Interviewer: The target is a Prochlorococcus marinus protein, predicted to bind nucleic acid and implicated in transcription termination: MSQPPILRRCVACKKVLDRKYFLKVTRDFQNGVVFSGGMGRSAYLCPTESCFQEALKRKRLQKSLRCDIHSSVFNMLQKQLNTCIDSDTEA

The starting antibody Fv, numbered sequentially along each chain, is: VH: EVQLLESGGGLVQPGGSLRLSCAASGFTFSLAMMSWVRQAPGKGLEWVSAIPRYDGPTYYADSVKGRFTISRDNSKNTLYLQMNSLRAEDTAVYYCVKVQIYADDGPTIALRSWGRGTTVTVSS VL: QSVLTQPPSVSEAPGQRVTIACSGSSSNIGAGGVSWYQQLPGKAPTLLIYYNDKRRSGVSDRFSGSKSGTSASLAISGLQSEDEADYYCAADDSSTTDTVFGGGTKVTVL

Designer: All structures and binding effects here are computed predictions, not measurements.

Interviewer: What does heavy A103Y with light D92H/D98L do to binding strength?

Designer: Predicted strength falls sharply, so the starting design remains the baseline. There, heavy A103 lies against target P47, light D92 bonds to target K20 and Y21, and light D98 hydrogen-bonds to target S2. Losing those acids may hurt, but the mutant's placement is too uncertain to tell.

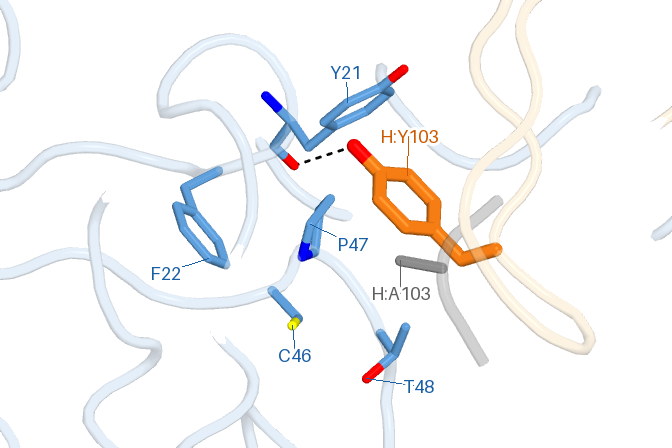
Heavy A103Y near target Y21, P47 and T48, with the old side chain gray, the new one orange and target residues blue. In every panel, a dashed line is a polar contact in that particular model; the text follows the consensus of the predictions, so the two can differ.

Interviewer: Does heavy T28A/Y59R with light T97I make the association less stable?

Designer: Yes, the modelled association is less stable. In the baseline, heavy Y59 hydrogen-bonds to target D18 and rests on K20, light T97 touches target P5, D18 and K20, and heavy T28 has no consistent partner. No reliable structure emerges to show what replaces these contacts.

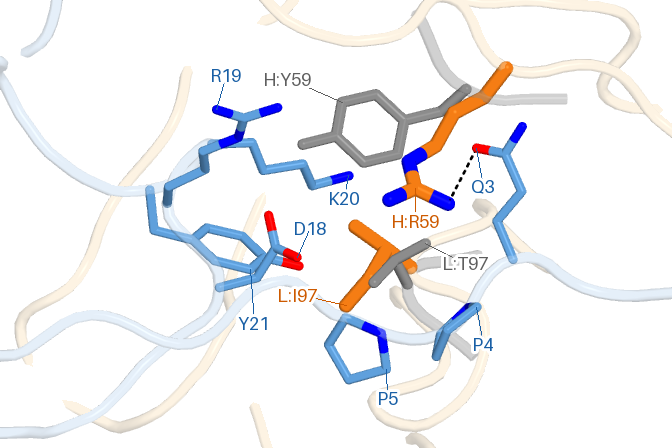
Light T97I and heavy Y59R near target P5, D18 and K20.

Interviewer: Does heavy Q100E with light S57D/D92S weaken or strengthen binding?

Designer: It greatly weakens predicted binding. The mutant cannot be placed reliably, but light D92 can no longer form its salt bridge to target K20. Heavy Q100 and light S57 normally touch target C84, I85 and D88, so the new acids might be repelled by that acidic tail.

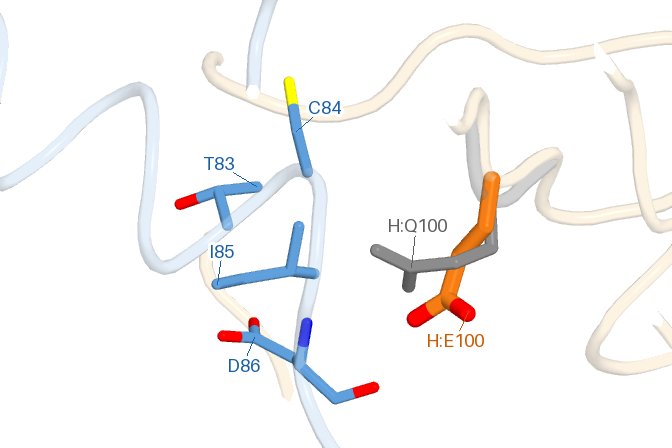
Heavy Q100E, laid onto the baseline pose, near target C84, I85 and D86.

Interviewer: Could heavy Y59R/A103Q with light R56H cost some grip?

Designer: Yes, the predicted grip loosens. Histidine is mostly neutral, a poor substitute in light R56's salt bridge to target D88. The heavy edits also disturb residues touching target D18 and P47, and the uncertain structure leaves the cause open.

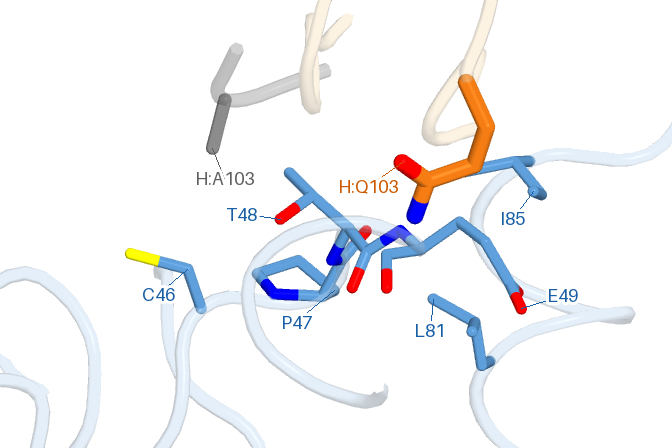
Heavy A103Q, laid onto the baseline pose, near target P47 and T48.

Interviewer: Would heavy Y54H/P57D/A103S compromise the hold?

Designer: Unlikely; the predicted hold tightens, and this becomes the baseline. Heavy D57 keeps proline's contact with target R19 and adds a salt bridge. Heavy 54 moves from target S36 to K24, while heavy S103 only grazes target K15 and P47. The charge pairing plausibly helps, though the edits share the credit.

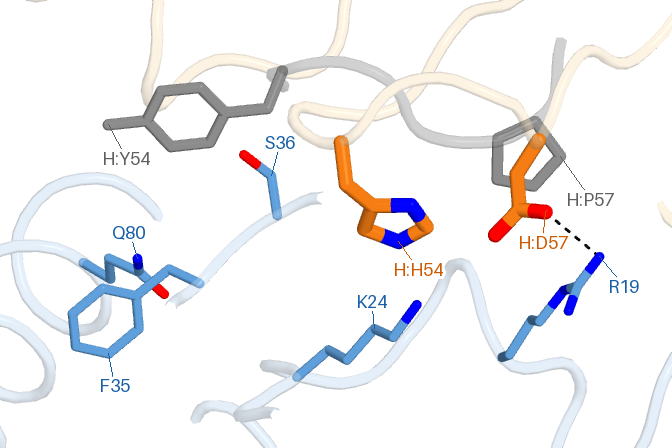
Heavy Y54H/P57D near target R19, K24 and S36.

Interviewer: How does heavy L31I/D104R with light G32F affect binding strength?

Designer: Computed strength increases, and all three edits carry forward. Light F32 packs against target Y21, which glycine had no side chain to reach. Heavy I31 keeps leucine's contacts with target K79, Q80 and T83, and heavy 104 gives up a backbone bond to target K15. The added aromatic contact is one possible explanation.

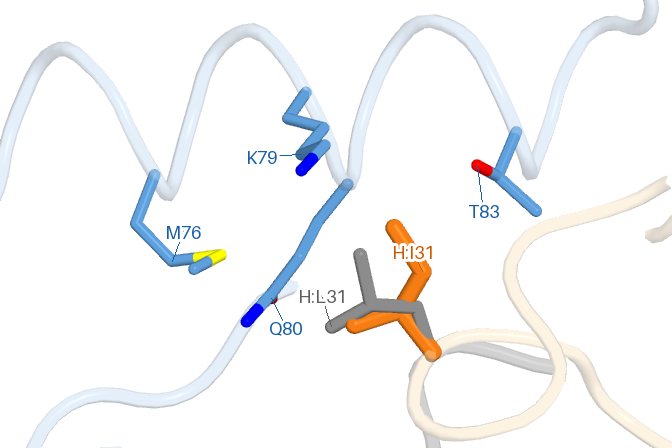
Heavy L31I near target K79, Q80 and T83.

Interviewer: Does heavy P107K destabilize the association?

Designer: No, it is predicted to become more stable, giving a new baseline. Like proline, the lysine lies against target L17 and Y21, but the binder shifts, and heavy M33 now meets target K20. Perhaps removing proline's rigidity lets CDR-H3 settle better.

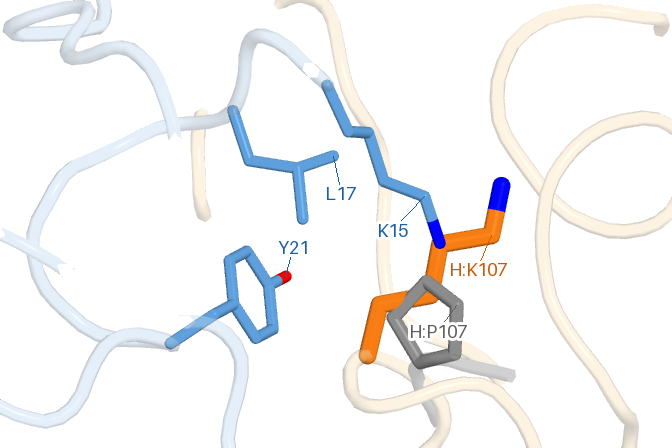
Heavy P107K near target K15, L17 and Y21.

Interviewer: Does heavy I101L strengthen or weaken binding?

Designer: Neither; predicted binding is steady, so the baseline stays. Leucine keeps the contact with target Y21 and reaches P47 and C84, but the backbone hydrogen bond to target I85 disappears. Gains and losses seem to cancel.

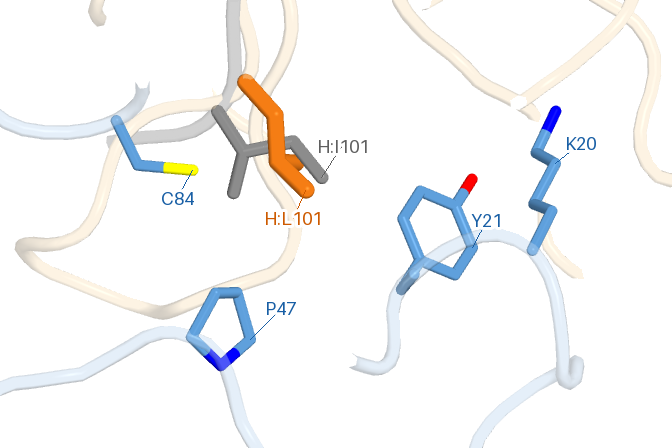
Heavy I101L near target Y21, P47 and C84.

Interviewer: Could heavy R53H loosen the grip?

Designer: Yes, the modelled grip loosens. Arginine hydrogen-bonds to the backbone of target Y21, whereas the shorter histidine only brushes target F22 and L23. It seems to lose that bond with little in return.

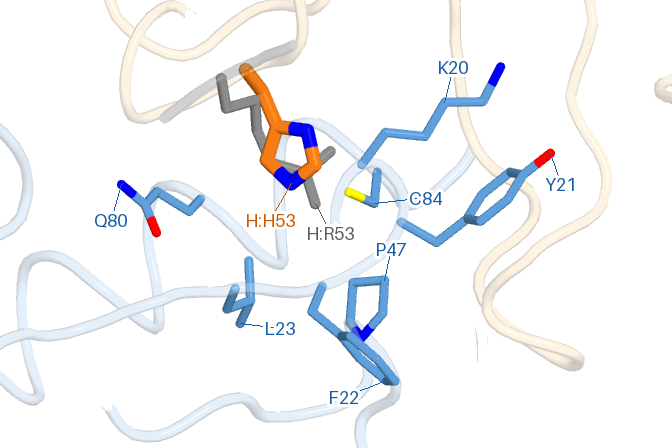
Heavy R53H near target Y21, F22 and L23.

Interviewer: Would heavy D55S/D57Q with light S57Y compromise the hold?

Designer: Yes, the prediction is a weaker hold. Heavy 55 loses its salt bridge to target K24, and heavy 57 keeps a hydrogen bond to target R19 but no charge pairing. Light Y57 reaches target T89 and E90, apparently without compensating. This basic patch probably prefers acids.

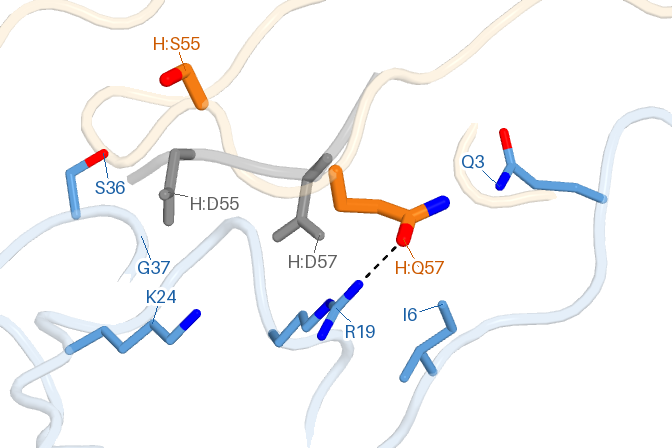
Heavy D55S/D57Q near target R19, K24 and S36.

Interviewer: What is the impact of light S57T?

Designer: Predicted strength is essentially unaffected, and the baseline stands. Threonine hydrogen-bonds to target D88, where the baseline's serine has no lasting contact, but the heavy chain loses contacts with target I85, perhaps offsetting that.

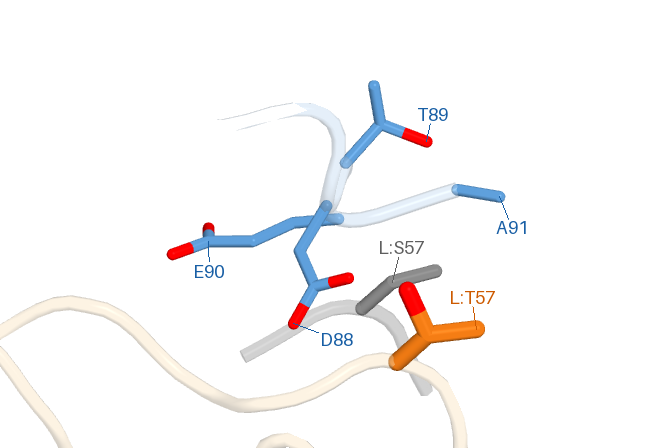
Light S57T near target D88, T89 and E90.

Interviewer: Does heavy R53W make the association less stable?

Designer: No, computed stability is about the same, and arginine stays. The bond to target Y21's backbone goes, but tryptophan packs against target F22, L23 and P47. Its broad ring may repay the loss as histidine's cannot.

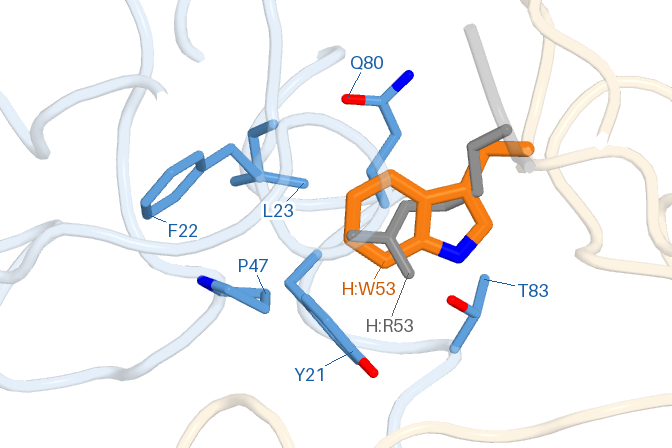
Heavy R53W near target F22, L23 and P47.

Interviewer: Does heavy S103F/K107F with light S95L weaken or strengthen binding?

Designer: Predicted binding weakens greatly. Heavy 103 leaves target C84 and its backbone bond with I85 for P47 and T48. Heavy F107 still touches target L17 and Y21, and light 95 remains marginal. Bulk at heavy 103 may displace the loop, but that edit isn't isolated.

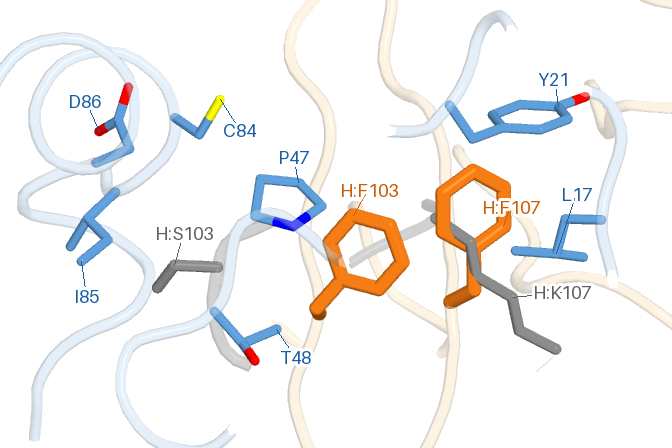
Heavy S103F/K107F near target L17, Y21, P47 and T48.

Interviewer: Could heavy D105Y cost some grip?

Designer: Yes, a great deal in the prediction. Heavy 105 loses its backbone hydrogen bond to target K15, and tyrosine merely skims target D86. Heavy R53 and I101 both lose contact with target Y21, suggesting that aspartate helps keep CDR-H3 in position.

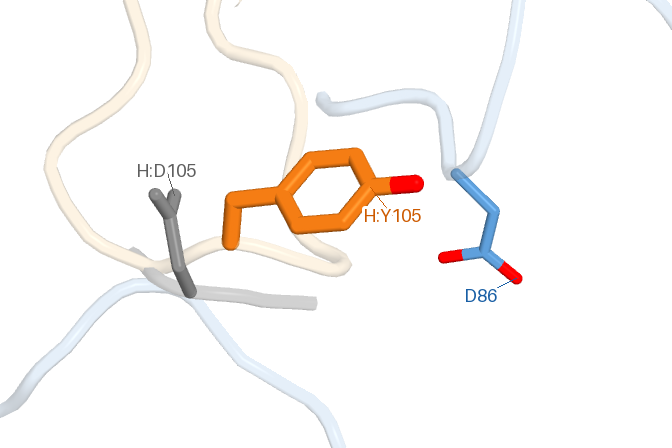
Heavy D105Y near target D86.

Interviewer: Would heavy Y59R/G106F with light S57D compromise the hold?

Designer: Yes, severely, as modelled. Heavy R59 forms a salt bridge with target D18, but loses tyrosine's packing and sits near the positive target R19 and K20. Heavy F106 presses on target K15 and P47, light D57 touches target T89, and heavy D105 loses its bond to target K15. Repulsion and loop crowding could both contribute.

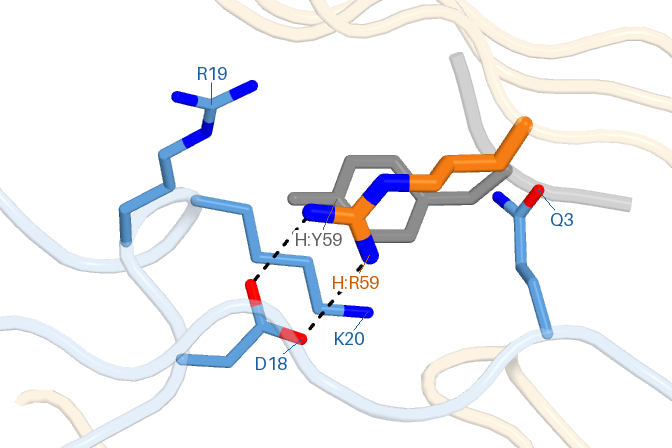
Heavy Y59R near target D18, R19 and K20.

Interviewer: What does heavy Y102I do to binding strength?

Designer: Predicted strength increases, and the edit is kept. Tyrosine lies against target I85 and D86, while isoleucine hardly touches target C84. However, heavy S103 now hydrogen-bonds to C84's backbone through both its side chain and its own backbone. The smaller residue may let its neighbour fit better.

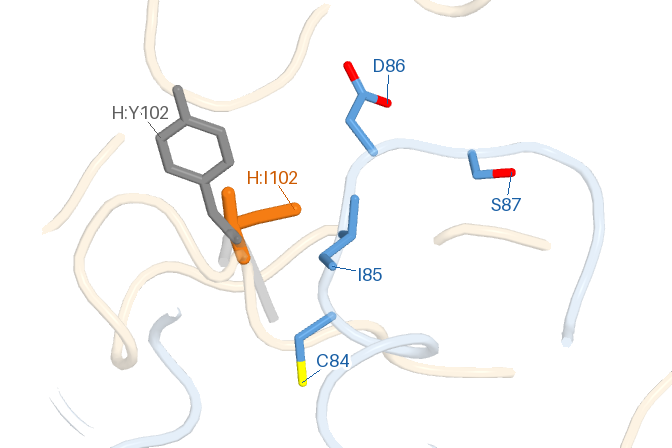
Heavy Y102I near target C84, I85 and D86.

Interviewer: Which design is best overall?

Designer: This one, with heavy L31I/Y54H/P57D/Y102I/A103S/D104R/P107K and light G32F. It has a confidently modelled interface and is predicted to bind far better than the start: VH: EVQLLESGGGLVQPGGSLRLSCAASGFTFSIAMMSWVRQAPGKGLEWVSAIPRHDGDTYYADSVKGRFTISRDNSKNTLYLQMNSLRAEDTAVYYCVKVQIISRDGKTIALRSWGRGTTVTVSS VL: QSVLTQPPSVSEAPGQRVTIACSGSSSNIGAFGVSWYQQLPGKAPTLLIYYNDKRRSGVSDRFSGSKSGTSASLAISGLQSEDEADYYCAADDSSTTDTVFGGGTKVTVL

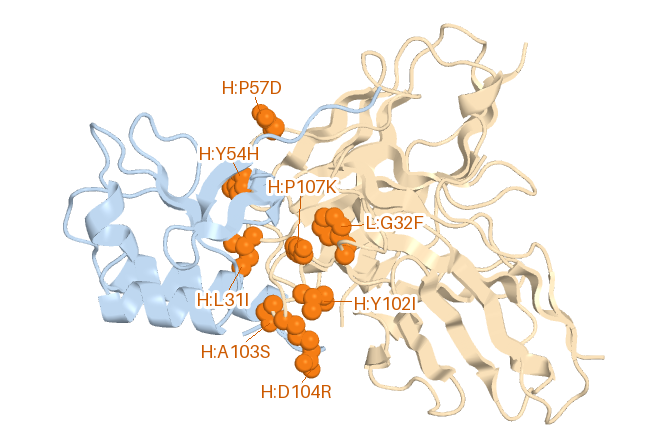
The final complex, with the target pale blue, the binder pale orange and changed side chains as orange spheres.

Interviewer: What does this target want from a binder?

Designer: The predictions favor acids facing its basic residues: heavy D57 at target R19, light D92 at target K20, and heavy D105 near target K15. Heavy Y59 suits the mixed charges around target D18 and K20. Target Y21 takes packing from heavy I101, heavy K107 and light F32, while heavy I31 covers the helix at target K79 to T83.

Toward the tail, they favor a small polar heavy S103 bonding to target C84, isoleucine beside it at heavy 102, and basic heavy K98 and R112 facing target E90 and D88. Heavy 53 accepts either arginine's hydrogen bond or tryptophan's broad packing.

They disfavor histidine at heavy 53 and tyrosine at heavy 105. With less certainty, since these edits come in groups, they also disfavor arginine at heavy 59, large side chains at heavy 103, and removing the acids at light 92 or heavy 55 and 57.